Student: What surface does this minibinder cover on its target, an N-acetyltransferase domain-containing protein from Hyphomicrobiales?

Tutor: A patch of helices and neighbouring loops, where hydrophobic side chains lie among arginines. All structures and binding effects here are computed, not measured.

Student: These are the sequences.

Target: MTIELRGNTKLEMKLVTNHEQLLHAYAVRAICFMDEHGVSARQVYDGNDYQATHAIAYENDEPVGTIRVRWFREFAKLERTSFLPSHRNPWIIKACAHFIFDHCARKGFDTVITHALPRPALLWQRLLDFKVSDKPRFNFVGHEGDYVELVRPIEPPGNAIGLHTDIATLFRVEGEWDEQSGFEANK

Starting binder: SEELSAFLIDVMIALYGDLMTIDEMKAAIEKIKRMDGEAPEAKLMIRITELEIEIKENEEAGNEADNERLRKEARALYIEFIKGFQ

Computed backbone of the complex, before any changes:
């Protein structure tokens, strides 16, 4: 999906569907977490990537941002939000987050969560309409503060994927449910 | 304060959405000053808002010669402001 932003910035938002795109997502995350914040590789690549959906943002074919989505039975969890320093602005962040909210809704989810320290949590509340959960805050040993759980309702559309969805659509690529699969191409 | 930070983020969102008149931008600057104009994040948002006023004044005057420069300066300050919430 191409998104035009203020100042003639054009972003291409995609779900990762191949190995090259996954390598790009990992690279952006490493720049942001390992290089910039000094987080260990084991914490950054924590065993939750092969089971997740990854979103990737490109500008002029260069990866500039990525977000990981983990799927739980009743909610989607957004994690490892990573934007290169030059791309951490409200226009880019909001557009990328809404691309993901729309995907989660189309997949039939009505609830998105994330966890953040208090200052980032304030930004997510005001920019992205998250609300603080009533759960107790949680402190990991060695971390600088308590993590806050944030919850956002989303609205599945009438064509959301579910058990009623036609068989041909269920064979299609994740996030590309309006596009024919190789099974439908008859070649 | 958290109240100041929330208001500053709201001003940023309204500026991005082009939802403010010049008079509303001026009023927002005065409100930021009343709350705590010496806070570092408040100074950033005041400067950003001043740039957006100048951009809109130039547009209304039909003279956008400086606006590319002003938008570039504003973009850098938005990035700096968001660093305080990372």
């Amino acid at each position: 999906m191409t998104i035009e932003l203020r100042g003639n910035t054009k972003l291409e938002m995609k779900l990762v569907t191949n190995h090259e795109q996954l390598l790009h997502a990992y690279a952006v995350r490493a720049i942001c977490f390992m290089d910039e914040h000094g987080v260990s590789a084991r914490q950054v690549y924590d065993g939750n990537d092969y089971q997740a959906t990854h979103a990737i943002a490109y500008e002029n074919d260069e990866p500039v941002g990525t977000i990981r989505v983990r799927w739980f039975r009743e909610f989607a969890k957004l994690e490892r939000t990573s934007f290169l320093p030059s791309h951490r602005n409200p226009w880019i962040i909001k557009a990328c987050a809404h691309f993901i909210f729309d995907h989660c809704a189309r997949k039939g989810f009505d609830t998105v969560i994330t966890h953040a320290l208090p200052r980032p949590a304030l930004l997510w509340q005001r920019l992205l309409d998250f609300k603080v959960s009533d759960k107790p805050r949680f402190n990991f040993v060695g971390h600088e503060g308590d993590y806050v759980e944030l919850v956002r309702p989303i609205e599945p559309p009438g064509n959301a994927i579910g058990l009623h969805t036609d068989i041909a659509t269920l064979f299609r690529v994740e996030g590309e449910w309006d596009e024919q699969s190789g099974f439908e191409a008859n070649k | 304060s958290e109240e100041l930070s929330a208001f500053l983020i709201d001003v940023m969102i309204a500026l991005y959405g082009d939802l403010m008149t010049i008079d509303e931008m001026k009023a927002a600057i005065e409100k930021i000053k009343r709350m705590d104009g010496e806070a570092p994040e408040a100074k950033l948002m005041i400067r950003i808002t001043e740039l957006e006023i100048e951009i809109k004044e130039n547009e209304e005057a039909g003279n956008e010669a400086d606006n590319e420069r002003l938008r570039k300066e504003a973009r850098a300050l938005y990035i700096e402001f968001i660093k305080g919430f990372q």

What happens when the binder's Asp10, in helix 1, goes to His?

Tutor: The variant is predicted to bind much more weakly. Asp10 forms a salt bridge with the target's Arg126, whereas histidine finds no steady partner. That arginine probably needs a negative charge opposite it.

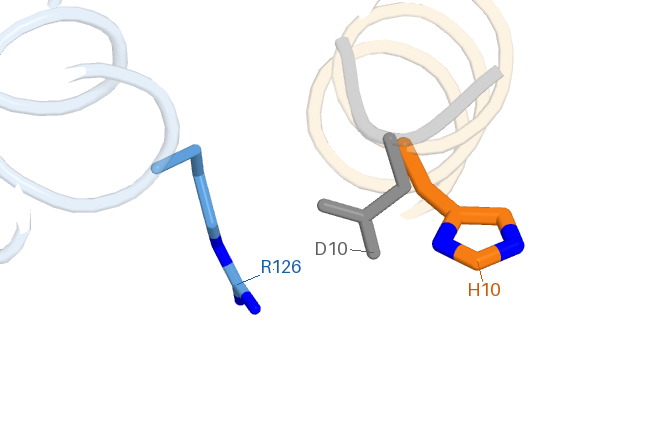
Asp10 to His beside Arg126, with the old side chain gray, the new one orange and target residues blue. These views use one predicted model apiece and draw its polar contacts as dashes; the description keeps to bonds found in a majority of the models.

Student: And Ile13 to Leu, a turn further along?

Tutor: Predicted binding is weaker. Both side chains rest against the target's Arg126 and Leu127, so the contacts explain little. Isoleucine branches closer to the backbone, and that shape may fit better.

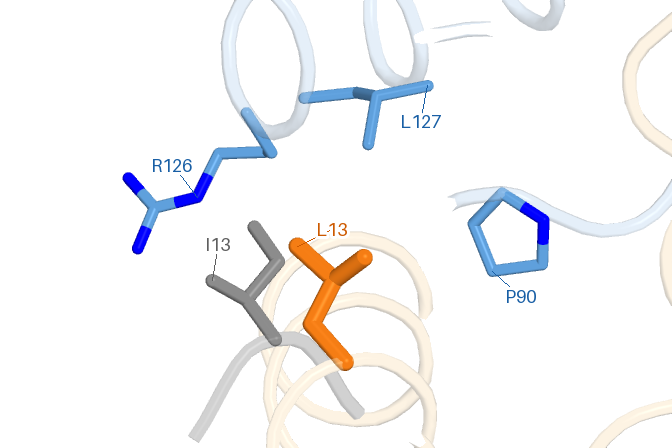
Ile13 to Leu, with the target's Pro90, Arg126 and Leu127.

Student: What about Ile9 to Leu in the same helix?

Tutor: It is predicted to bind about as tightly, so the starting binder remains the working design. Either residue meets the target's Leu122, Leu123 and Arg126, suggesting that this spot accepts both hydrophobic shapes.

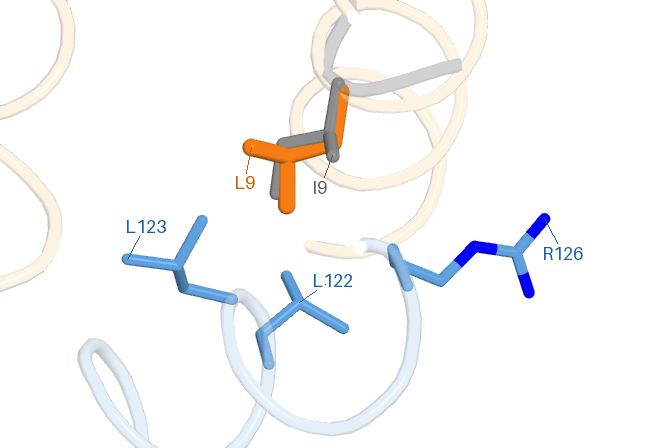
Ile9 to Leu, with the target's Leu122, Leu123 and Arg126.

Student: How does Tyr16 to Ser fare, also in helix 1?

Tutor: This variant is predicted to bind more tightly and becomes the working design. Tyrosine lies against the target's Trp91, while serine touches both Trp91 and Pro90. The binder's Arg75 and Ile82 also gain contacts, so removing the ring may let the surfaces settle together.

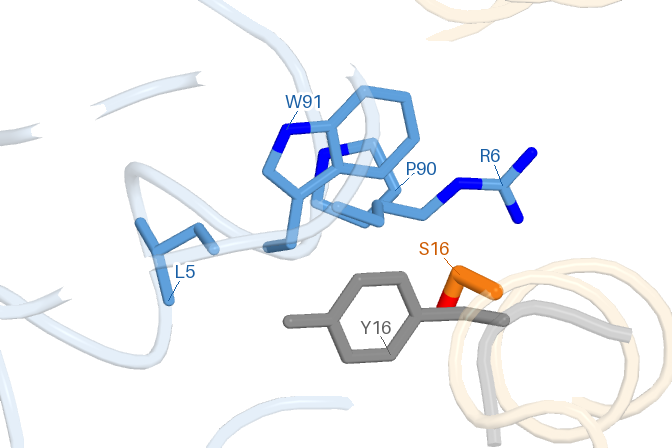
Tyr16 to Ser, with the target's Arg6, Pro90 and Trp91.

Student: Suppose Asp10 to Glu comes with Leu15 to Gln, both in helix 1.

Tutor: Together they are predicted to weaken binding. Glu10 keeps the salt bridge to the target's Arg126 but loses aspartate's close packing against it. Position 15 only grazes the target's Arg6 either way. Neither swap can be blamed alone.

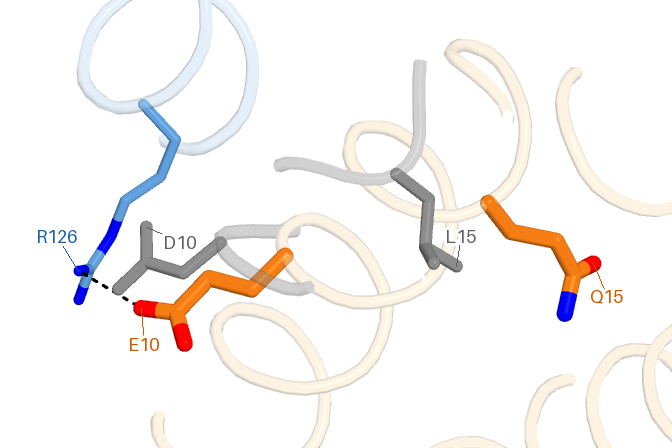
Asp10 to Glu and Leu15 to Gln, with the target's Arg126.

Student: In helix 4, what does Ile79 to Asp do?

Tutor: Binding is predicted to be far weaker. Isoleucine sits against Ser86 and Asn89 in a target loop, whereas aspartate touches Pro85, and the binder's Arg75 loses its hydrogen bond to that loop. A small charged group is probably a poor substitute for hydrophobic bulk here.

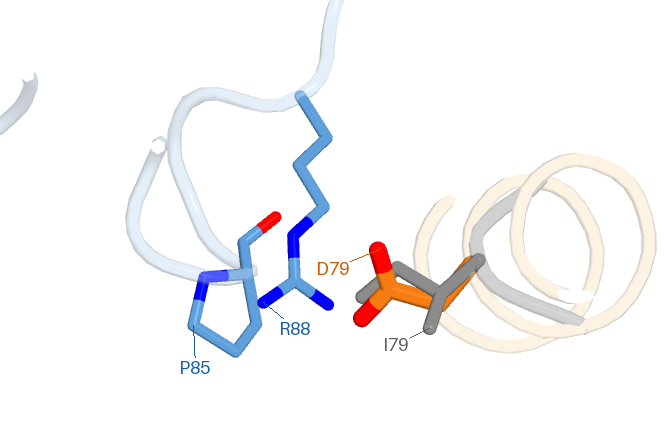
Ile79 to Asp near the target's Pro85 and Arg88, with the old binder overlaid on the new pose.

Student: Back in helix 1, what of Ala6 to Asn with Ile9 to Gly?

Tutor: The pair is predicted to bind much more weakly. Ala6 only brushes the target, but Ile9 covers its Leu122, Leu123 and Arg126, and after the swaps the binder cannot be placed reliably. Glycine removes that side chain and tends to loosen helices, a plausible cause, though Asn6 may contribute.

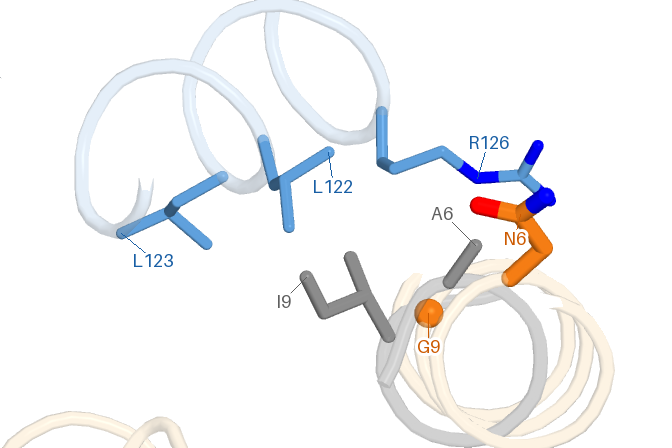
Ile9 to Gly and Ala6 to Asn, with the target's Leu122, Leu123 and Arg126.

Student: And Gln86 to Arg, at the binder's tail?

Tutor: Weaker binding is predicted. Glutamine hardly reaches the target. Arginine hydrogen-bonds to the target's His37 but also presses against its Arg88, and repulsion between the positive charges may outweigh the new bond.

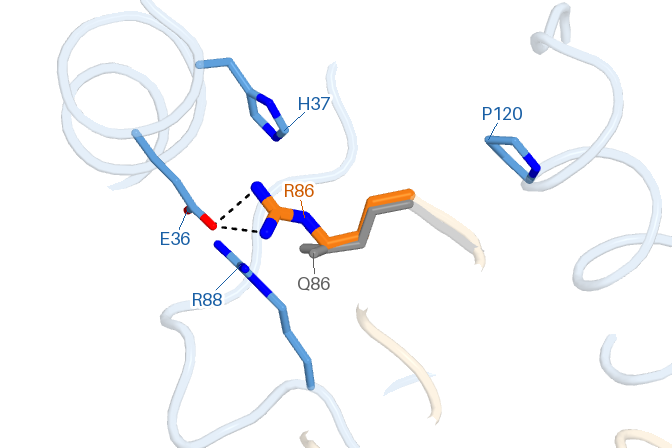
Gln86 to Arg, with the target's Glu36, His37 and Arg88.

Student: What about Tyr78 to Phe in helix 4?

Tutor: Predicted binding is essentially unchanged, and Tyr78 stays. Tyrosine touches the target's Pro90 and Trp91, while phenylalanine makes no lasting contact. The binder's Ile13 picks up both partners, which may compensate.

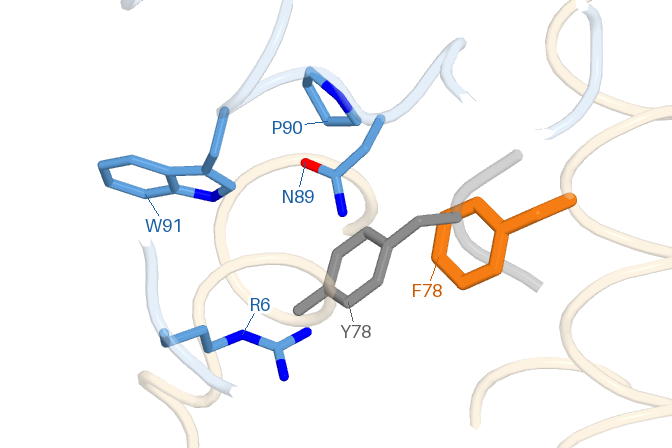
Tyr78 to Phe, with the target's Asn89, Pro90 and Trp91.

Student: How about Ser16 to Glu, with Gly37 to Pro in a binder loop?

Tutor: This variant is predicted to bind more tightly, and both swaps enter the working design. Compared with serine, Glu16 keeps the target's Pro90, gives up Trp91, and adds a hydrogen bond to Asn89 and a backbone one with Arg6. Position 37 has no steady target contact either way. Glutamate's polar reach may help, but proline could also stiffen the loop, so the credit cannot be divided.

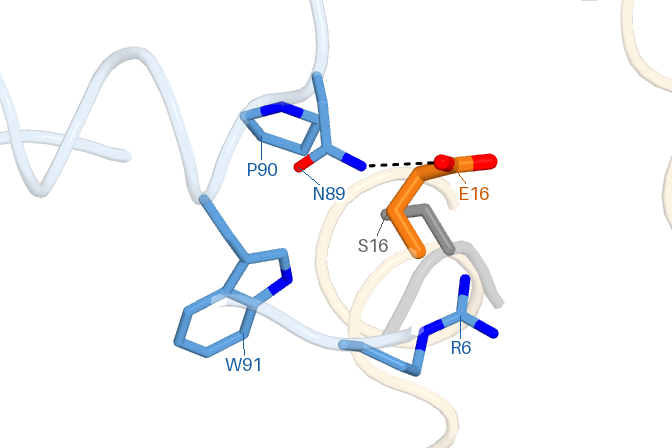
Ser16 to Glu near the target's Arg6, Asn89 and Pro90, with the old binder overlaid on the new pose.

Student: What does Gln86 to Met do at the tail?

Tutor: It is predicted to tighten binding, and the working design takes it up. Where glutamine skims the surface, methionine nestles against the target's Arg88, Ile93 and Leu123 and makes a backbone hydrogen bond with His37. A flexible, uncharged side chain can probably reach this hydrophobic spot without the repulsion arginine meets.

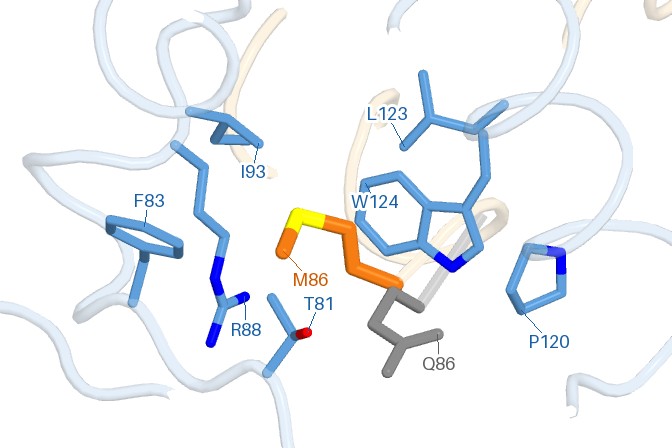
Gln86 to Met, with the target's Arg88, Ile93 and Leu123.

Student: And Ala6 to Phe in helix 1?

Tutor: It is predicted to bind about as well, so Ala6 stays. Alanine now touches the target's Leu122, and the ring adds Gln125 and Arg126. Extra contacts need not mean extra grip.

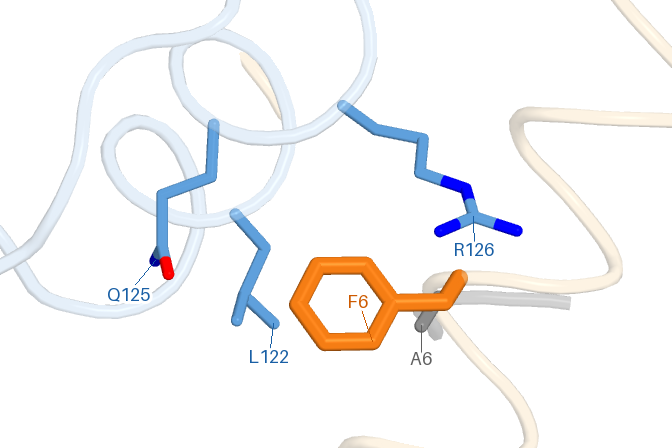
Ala6 to Phe, with the target's Leu122, Gln125 and Arg126.

Student: What if Ile13 to Leu is paired with Lys83 to Leu in helix 4?

Tutor: Much weaker binding is predicted. Ile13 now meets the target's Pro90, Trp91 and Leu127, with a backbone hydrogen bond to Trp91. Leucine keeps only Leu127 and turns to Arg126. Position 83 stays at the fringe either way. The earlier lone swap points to Leu13, though Leu83 may add to the loss.

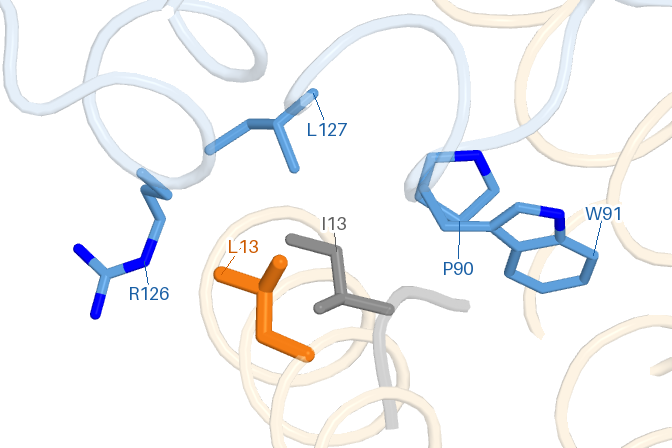
Ile13 to Leu, with the target's Pro90, Trp91, Arg126 and Leu127.

Student: How does Ile79 to Gly compare?

Tutor: This variant is predicted to bind far more weakly. Isoleucine now leans on the target's Pro85, whereas glycine only grazes Arg88, and the binder's Ile13 loses its hold on Trp91. As with aspartate, missing hydrophobic bulk is a likely reason, and glycine may also loosen helix 4.

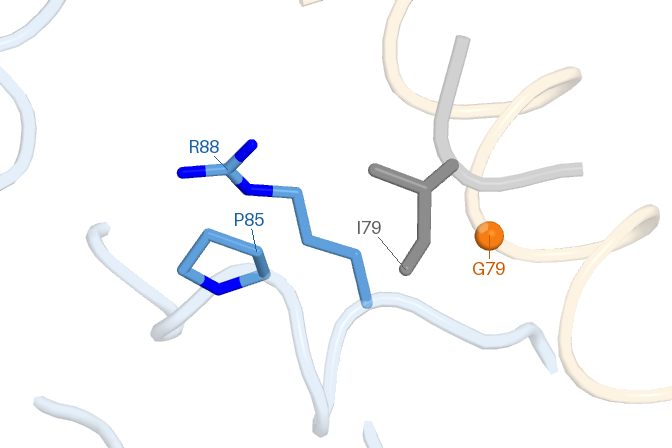
Ile79 to Gly, with the target's Pro85 and Arg88.

Student: What about Glu16 to Pro with Met86 to Phe?

Tutor: They are predicted to bind more weakly than the working design, and the binder shifts position. Pro16 touches the target's Arg6 and Trp91 but lacks the hydrogen bond to Asn89. Phe86 keeps Leu123, trading His37, Arg88 and Ile93 for Pro120 and Trp124. Proline may distort the helix, or the rigid ring may fit less well.

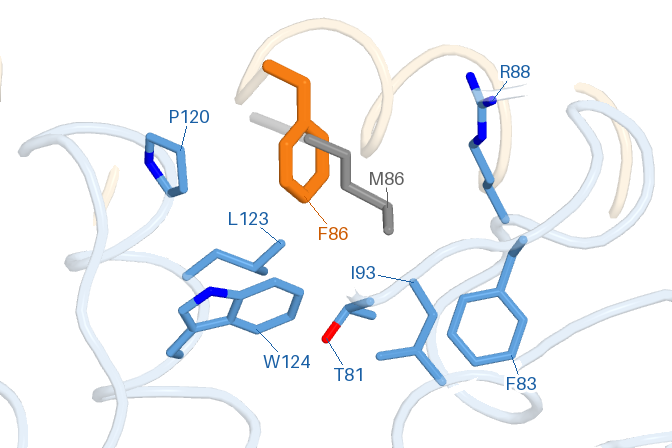
Met86 to Phe, with the target's Arg88, Ile93, Pro120, Leu123 and Trp124.

Student: And Ile13 to Met?

Tutor: Predicted binding becomes much weaker. Methionine keeps the target's Pro90, Trp91 and Leu127 and the backbone hydrogen bond, so the contacts do not explain it. Taken with leucine, this suggests that isoleucine's particular shape matters.

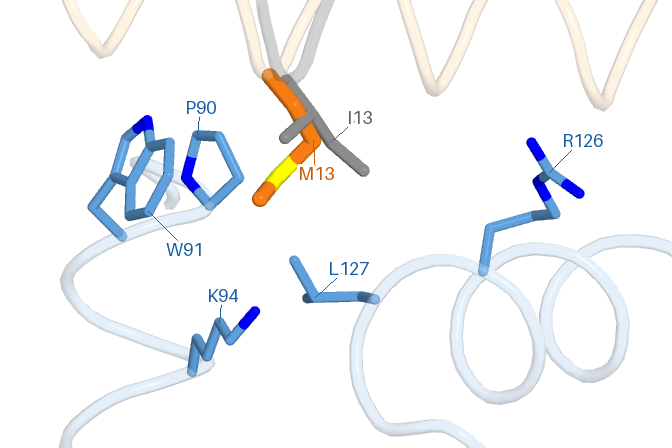
Ile13 to Met, with the target's Pro90, Trp91 and Leu127.

Student: What does Thr21 to Asp do, in a binder loop?

Tutor: Little change in binding is predicted, and Thr21 stays. Neither residue has a steady contact with the target, which probably explains it.

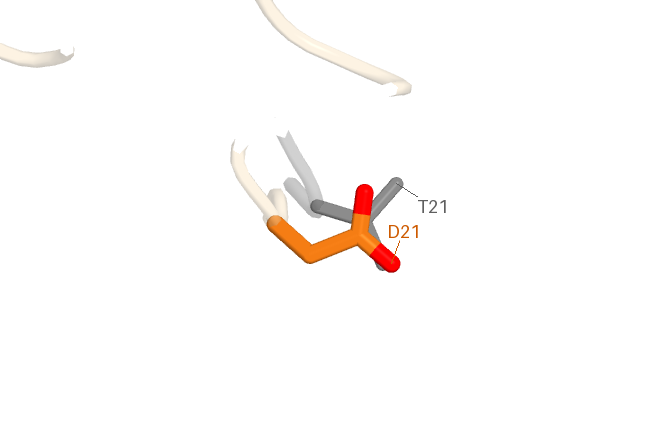
Thr21 to Asp, with no target residue near enough to be drawn.

Student: Which design comes out best overall?

Tutor: The one carrying Tyr16 to Glu, Gly37 to Pro and Gln86 to Met. It is predicted to bind much more tightly than the starting binder, with a confidently modelled interface.

Its sequence: SEELSAFLIDVMIALEGDLMTIDEMKAAIEKIKRMDPEAPEAKLMIRITELEIEIKENEEAGNEADNERLRKEARALYIEFIKGFM

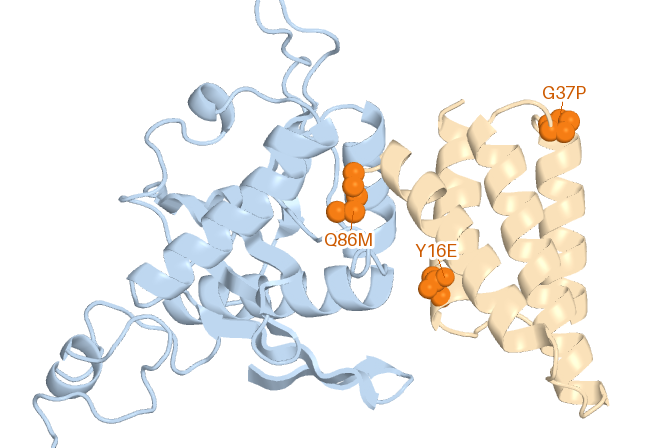
The whole final complex, with the target pale blue, the binder pale orange and side chains that differ from the start as orange spheres.

Student: So what does this target want from a binder?

Tutor: In helix 1, the predictions favor isoleucine or leucine at position 9, over the target's Leu122 and Leu123, and aspartate at 10, facing Arg126. They favor isoleucine specifically at 13, against Pro90, Trp91 and Leu127. At 16, serine does better than tyrosine, and glutamate reaching Asn89 does better still, at least alongside the binder's Pro37.

At the binder's other end, they favor isoleucine at 79, against the target loop around Pro85, and methionine at 86, against Arg88, Ile93 and Leu123. The swaps to avoid are those that remove the charge at 10, reshape 13, strip hydrophobic bulk from 79 and probably 9, or put a positive charge at 86 beside the target's Arg88.